Editing a nanobody against the bacterial molybdopterin synthase catalytic subunit

Target, the molybdopterin synthase catalytic subunit: MPVRIQTKDFDAGAEVAALRRDNPKVGAVASFIGVCRDANDGGAVTKMTLEHYPGMTEKALDKIVSEAKSRWEVMDVLVVHRVGELKPTDQIVLVVVTGAHRGEAFAACEFIMDYLKTRAPFWKKEETPLGARWVEARSSDDEAAQRWEPPKSSAA

Starting nanobody, numbered sequentially along the chain: EVQLVESGGGLVQPGGSLRLSCAASGFRIIDGVMSWVRQAPGKGLEWVSYIEAYGDLANYADSVKGRFTISRDNSKNTLYLQMNSLRAEDTASYYCARMAYAFGNENVWGQGTLVTVSS

Folding the sequences together gives this model.
């Protein structure tokens, strides 16, 4: 099941077309695009940095997609989710569901989004206790090497 | 309304064990991804473990795999971290957290509980 986590933007129209292309049994395509909005009502400029735990996030999203497919008879599901810096108007997430009929396609699409909001291990980097900074994620090889590097300066 | 309160921290010798608790109010812990995050003195936040919603599947940082176990008791609305074979580098403030998604709720953090591993 295609779940993709990426920093780069995506072309929703191209992804939607690719998911239904060459399948004559598809009768419905439902999609949702989540978009970054302004942070505050006062017009404050907002930049959101979205972090995740690589490997674990993909597994969590796979589980959400599998649950949706167990509840509704749908054909293909695509979830493309961005991480990193996002600004107002940036696309954040694309969910595409194909199926024979629109009712099941819409239901699965809505379910996936509802479960992403509450069950996927994403977080907003700027929302930490006392403004504390995260230790940057790294590969296991990088983790072994990191043990001998000096620590970064403390957050105030 | 929404609150997380950690307890169980303290001073322990290397090789010892502690069990941290995190009592939640204002939401059900089964409905969200719950995490333990730590901050060593003078360092940044480090993700320790999380447990998936509606299941018992857990994930761990490599530095704690095999030594720490995350769990929850849904009837008590409480998250746990069992810490065994503690090392000096495990010394940190340990935070319980519910991680927010991009569109919705803010992150919810507890106040932290200090674990000191020293002889």
């Amino acid at each position: 099941m295609p779940v993709r986590i990426q920093t780069k933007d995506f072309d929703a129209g191209a992804e939607v077309a690719a998911l239904r292309r060459d399948n004559p049994k598809v009768g419905a395509v439902a999609s949702f695009i989540g978009v970054c909005r302004d942070a505050n009502d006062g017009g404050a400029v907002t930049k959101m940095t979205l972090e995740h735990y690589p490997g674990m996030t993909e597994k969590a999203l796979d589980k959400i997609v599998s649950e949706a497919k167990s509840r509704w008879e749908v054909m293909d599901v695509l979830v493309v989710h961005r991480v990193g810096e996002l600004k107002p108007t940036d696309q954040i997430v694309l969910v595409v569901v194909t199926g024979a009929h629109r009712g099941e396609a819409f239901a699965a699409c809505e379910f996936i989004m509802d479960y992403l909001k509450t069950r996927a291990p994403f977080w907003k980097k700027e929302e930490t206790p006392l403004g504390a900074r995260w230790v940057e994620a790294r590969s296991s090889d990088d983790e072994a090497a990191q043990r001998w590097e000096p620590p970064k300066s403390s957050a105030a | 309304e929404v609150q997380l309160v950690e307890s169980g921290g303290g001073l322990v010798q290397p090789g010892g064990s502690l069990r941290l608790s995190c009592a939640a109010s204002g939401f059900r812990i089964i409905d969200g991804v719950m995490s333990w995050v730590r901050q060593a003195p003078g360092k940044g936040l480090e993700w320790v473990s999380y447990i998936e919603a509606y299941g018992d599947l857990a994930n761990y940082a490599d530095s704690v795999k095999g030594r720490f176990t995350i769990s929850r008791d849904n009837s008590k609305n409480t998250l746990y971290l069992q810490m065994n074979s503690l090392r000096a580098e495990d010394t940190a403030s340990y935070y319980c957290a519910r991680m927010a998604y991009a569109f919705g709720n803010e992150n919810v953090w507890g106040q932290g509980t200090l674990v000191t591993v020293s002889s």

All structures and binding outcomes here were computed by a model, and none was measured.

1. The first mutant combined E52→W and N107→P. In the starting template, binder E52 in CDR2 formed a salt bridge with target K63, while N107 in CDR3 hydrogen-bonded to target K124 and E127. The pair was predicted to be deleterious and was dropped. No reliable pose emerged, but tryptophan cannot keep a salt bridge, and proline lacks a backbone hydrogen-bond donor.

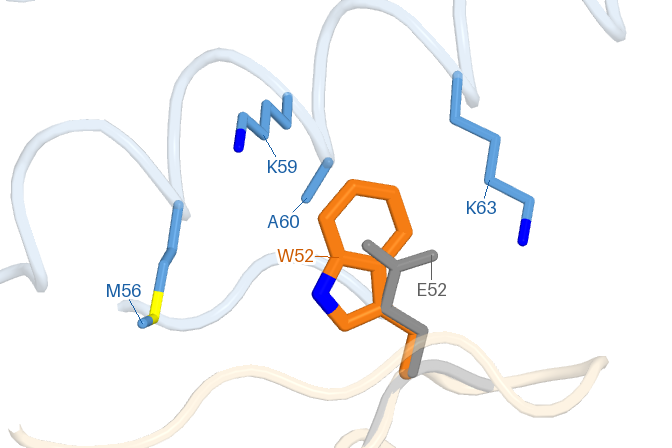
E52→W near target M56, K59 and K63, with the old side chain gray, the new one orange and target residues blue. Throughout, dashed lines are the polar contacts of just the one model drawn; the text counts only contacts that most of the models share.

2. M99→V and A100→W changed neighbors in CDR3. M99 rested against target W123 and W134, while A100 grazed target F122, W123 and K124. The prediction was deleterious, so the template stayed. The binding mode was uncertain; valine may have been too short, or tryptophan too bulky.

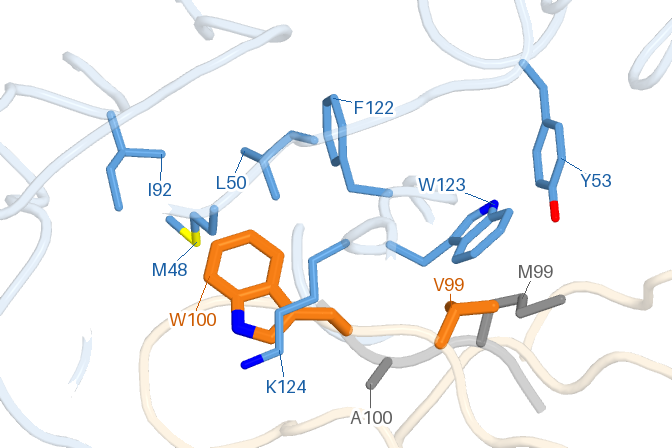
M99→V and A100→W beside target F122, W123 and K124.

3. E52→W came next with Y101→W and N107→F. Binder Y101 hydrogen-bonded to target H81 and packed against L116, K117 and F122, while the other two residues made the polar contacts described above. This mutant was predicted to be deleterious and was discarded. It could not be placed confidently, though losing three polar side-chain interactions is a plausible cause.

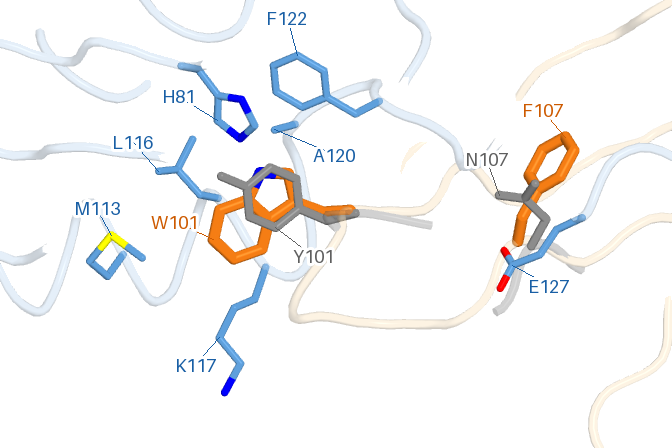
Y101→W and N107→F with target H81, F122 and E127.

4. D31→S altered a CDR1 residue that brushed target T118, and F103→L a CDR3 ring lying against target G34, I92, V93, M113 and K117. The computed effect was neutral, and the template was retained. S31 remained peripheral, L103 touched target F32, G34 and I92, and binder L57 and N59 gained contacts with target M56 and Y53, respectively. The patch around target I92 seemed to tolerate another hydrophobic side chain.

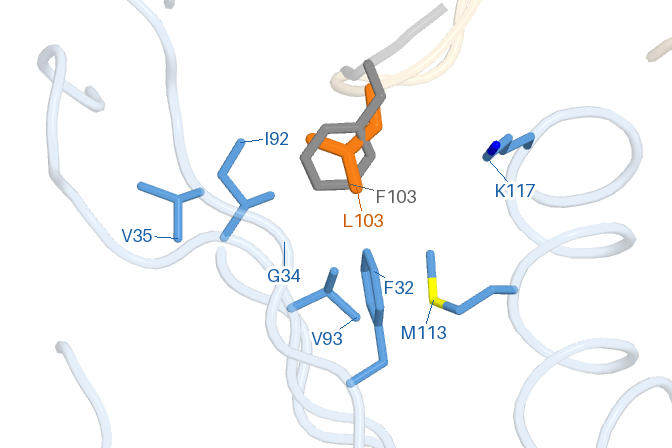
F103→L among target F32, G34, I92 and M113.

5. A102→G was paired with E106→Y. A102 sat against target M48, L50 and I92, and E106 lay near the like-charged target E127. Together the edits were predicted to be deleterious and were not kept. With no dependable pose, one guess is that lost packing and a looser loop outweighed any relief of repulsion.

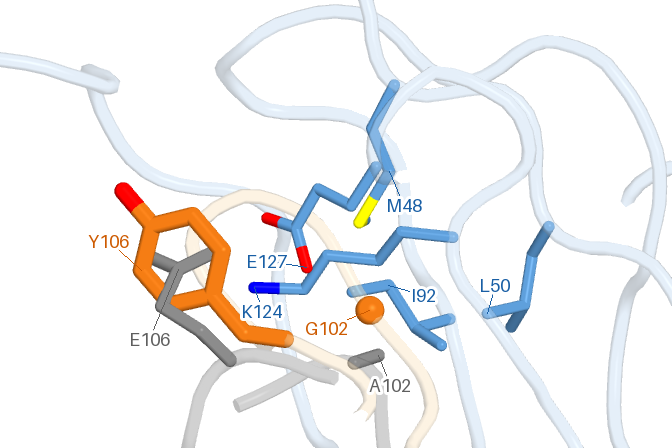
A102→G and E106→Y near target M48, L50, I92 and E127.

6. D31→E lengthened the acid near target T118, and Y101→R replaced the ring bonded to target H81. A deleterious prediction left the template unchanged. The new contacts were unresolved, but arginine may suit a largely nonpolar site beside target K117 poorly.

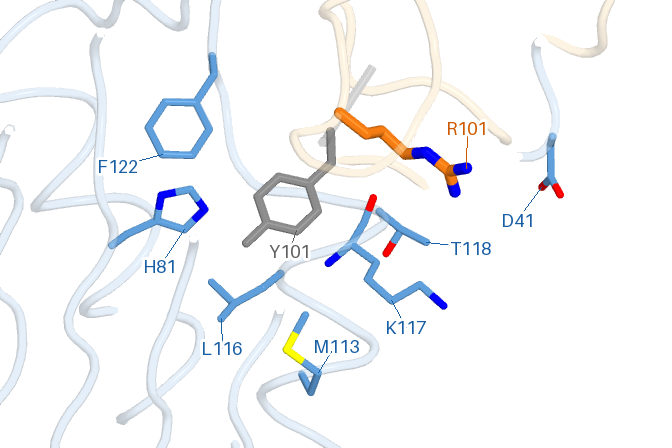
Y101→R with target H81, L116, K117 and F122.

7. This mutant carried Y54→W, M99→R and Y101→S. Y54 skimmed target R119, M99 met target W123 and W134, and Y101 lay by target H81. The set was predicted to be strongly deleterious and was dropped. No trustworthy pose was found; putting charge at 99 and removing the ring at 101 could both have disrupted packing.

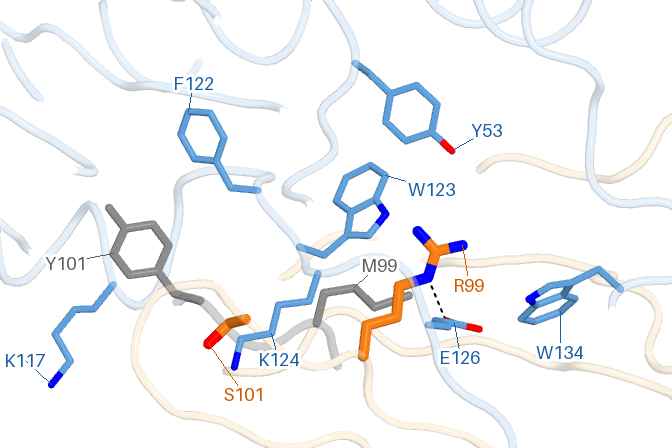
M99→R and Y101→S near target K117, F122, W123 and W134.

8. Y50→K, G55→P and A100→V were tried together. Y50 in CDR2 leaned on target M56 and P121, G55 had no consistent partner, and A100 lightly touched target F122 through K124. The modelled effect was strongly deleterious, and the starting template remained. The pose was uncertain, leaving lost aromatic packing, a strained turn and crowding as possible causes.

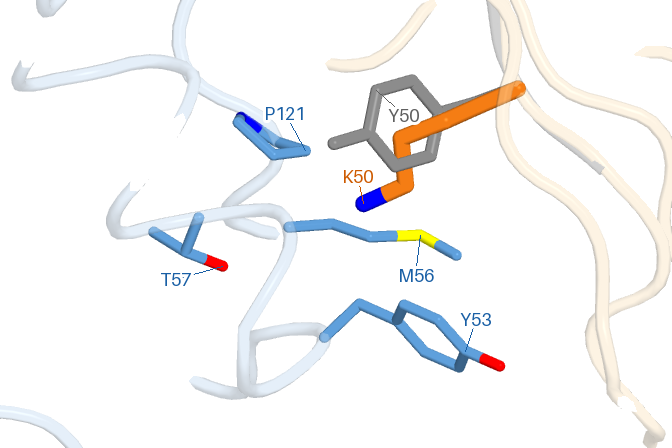
Y50→K beside target Y53, M56 and P121.

9. Y101→T removed the ring at target H81, and N107→G removed the side chain bonded to the backbone of target K124 and E127. The pair was predicted to be beneficial and became the template. T101 hydrogen-bonded to the backbone of target K117, and G107 kept a backbone bond to E127. Binder A100 gained a backbone-to-backbone bond with target F122, although binder Y50 lost its contact with P121. CDR3 may have settled closer to the target, but neither edit was tested alone.

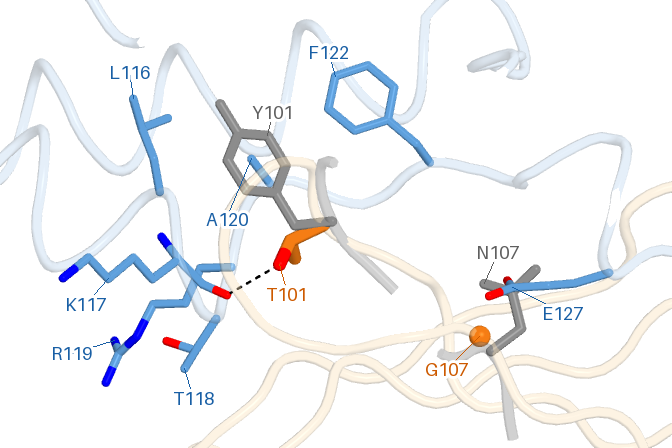
Y101→T and N107→G with target K117, F122 and E127.

10. The next edits were D31→L, Y54→P and G104→S. In the new template D31 had no stable contact, Y54 lay against target R119, and G104 just reached target K117. The mutant was predicted to be strongly deleterious and was set aside. Its placement was unclear; proline may have cost packing, or serine may have disturbed a turn needing glycine.

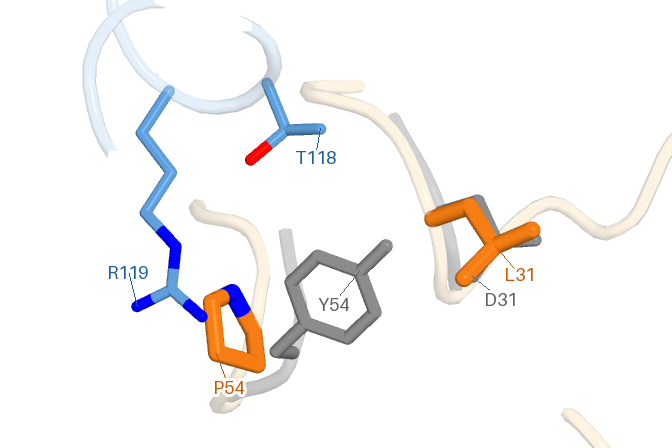
Y54→P and D31→L near target T118 and R119.

11. L57→D changed a CDR2 leucine touching target K63, while T101→Y replaced the threonine bonded to target K117. Predicted to be beneficial, both edits were carried forward. D57 formed a salt bridge with K63, and Y101 regained its bond to target H81 and its packing on L116 and F122. Binder Y50 again met target P121. Charge pairing and a better-filled site probably helped, and the return of tyrosine suggests that the gain in mutant 9 owed more to G107 than to threonine.

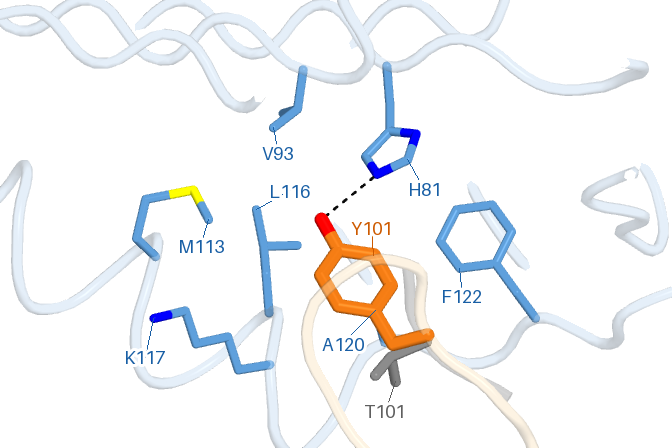
T101→Y among target H81, L116, K117 and F122.

12. V33→L, A53→P and A102→P placed an edit in each CDR. V33 touched target R119, A53 grazed target T118 and R119, and A102 met target M48 and I92. The combination was predicted to be beneficial and became the template. L33 additionally reached target P121, P53 packed against T118 and R119, and P102 added target L50. Binder E52 gained a salt bridge to R119, although several contacts with target W123 disappeared. Fuller packing and stiffer loops are likely reasons, with no single edit isolated.

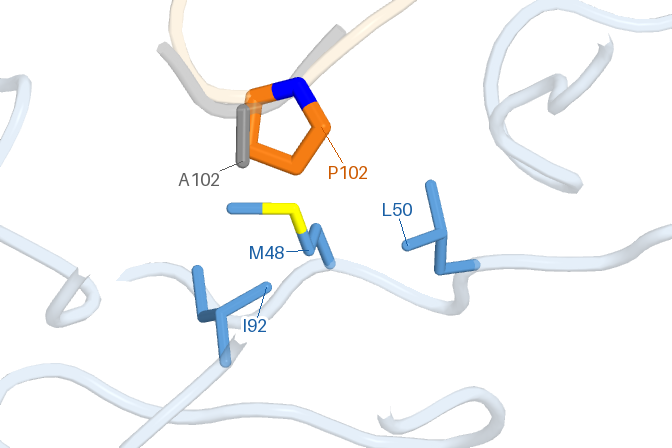
A102→P against target M48, L50 and I92.

13. G32→Y enlarged a CDR1 residue without a regular partner, and M99→H replaced the methionine lying on target P121, F122 and W123. The prediction was deleterious, so neither was kept. Y32 reached target T118 and H99 bonded to the F122 backbone, but binder L33 and Y50 lost target P121, and binder E52 lost its bridge to R119. The new contacts apparently did not repay those losses.

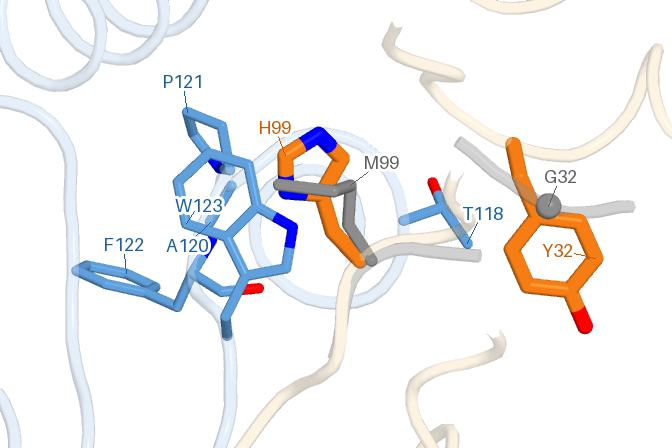
G32→Y and M99→H with target T118, P121, F122 and W123.

14. G32→Y was then combined with A100→G. G32 lacked a steady contact, whereas A100 bonded to the backbone of target F122 and touched K124. This was predicted to be strongly deleterious, and the template stood. Y32 again met target T118, but G100 made only glancing contact, and binder Y50 and P53 lost target P121 and T118, respectively. Glycine may have loosened the backbone pairing while tyrosine displaced neighboring contacts.

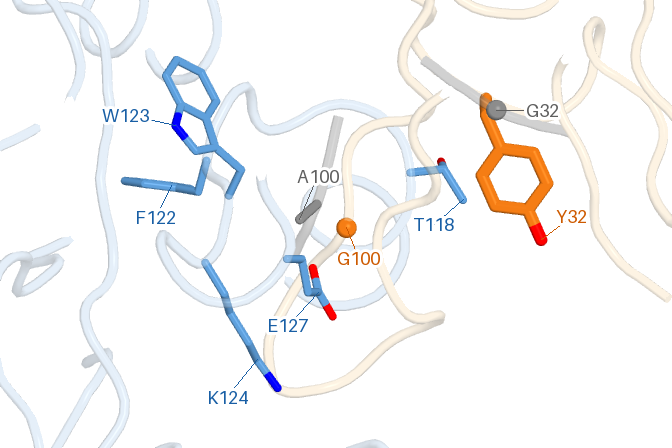
G32→Y and A100→G near target T118, F122 and K124.

15. G32→Y and A100→G were joined by E106→Q, which neutralized the acid near target E127. The computed outcome was strongly deleterious, and the mutant was dropped. The pose shifted, with Q106 only brushing target N40, D41 and E127. The backbone bond to target F122 and the salt bridge to target R119 were both lost. Removing the like charge evidently could not rescue the other edits.

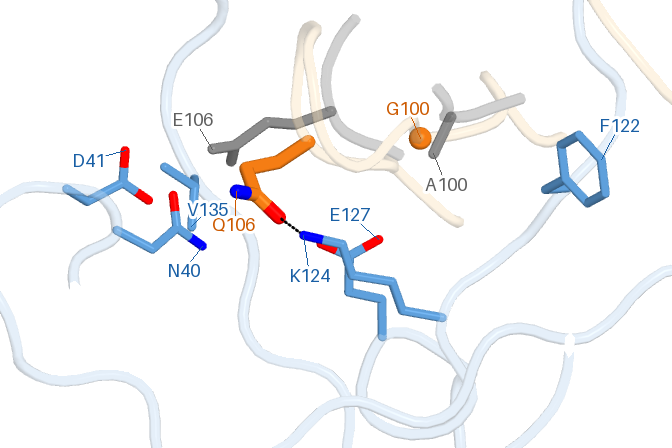
A100→G and E106→Q with target N40, D41, F122 and E127.

The best design overall was mutant 12, predicted to be far better than the start. It carried V33→L, A53→P, L57→D, A102→P and N107→G.

Final sequence: EVQLVESGGGLVQPGGSLRLSCAASGFRIIDGLMSWVRQAPGKGLEWVSYIEPYGDDANYADSVKGRFTISRDNSKNTLYLQMNSLRAEDTASYYCARMAYPFGNEGVWGQGTLVTVSS

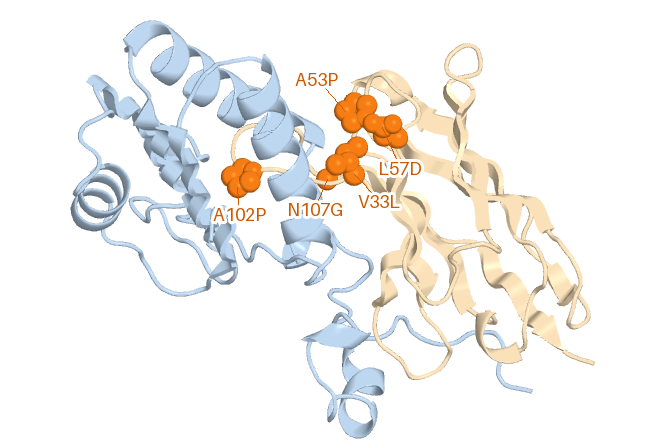
The final complex, with the target pale blue, the binder pale orange and side chains differing from the start as orange spheres.

Against this target, the predictions favored a closely packed CDR3: methionine at 99 on target P121 through W123, alanine at 100 pairing with the F122 backbone, and tyrosine at 101 reaching target H81. They also favored nonpolar residues at binder 102 and 103 near target I92, and glycine at binder 107. In the other loops, the preferred binder had L33 and Y50 on target P121, P53 on target T118 and R119, and acids at 52 and 57 facing the basic patch of target K63 and R119. Framework V37, L45 and W109 covered target W134 but were never varied.

Because edits always came in groups, the warnings are tentative. The predictions disfavored mutants with positive charge at binder 50, 99 or 101, any tested replacement of M99 or A100, tryptophan at 52, or tyrosine at 32.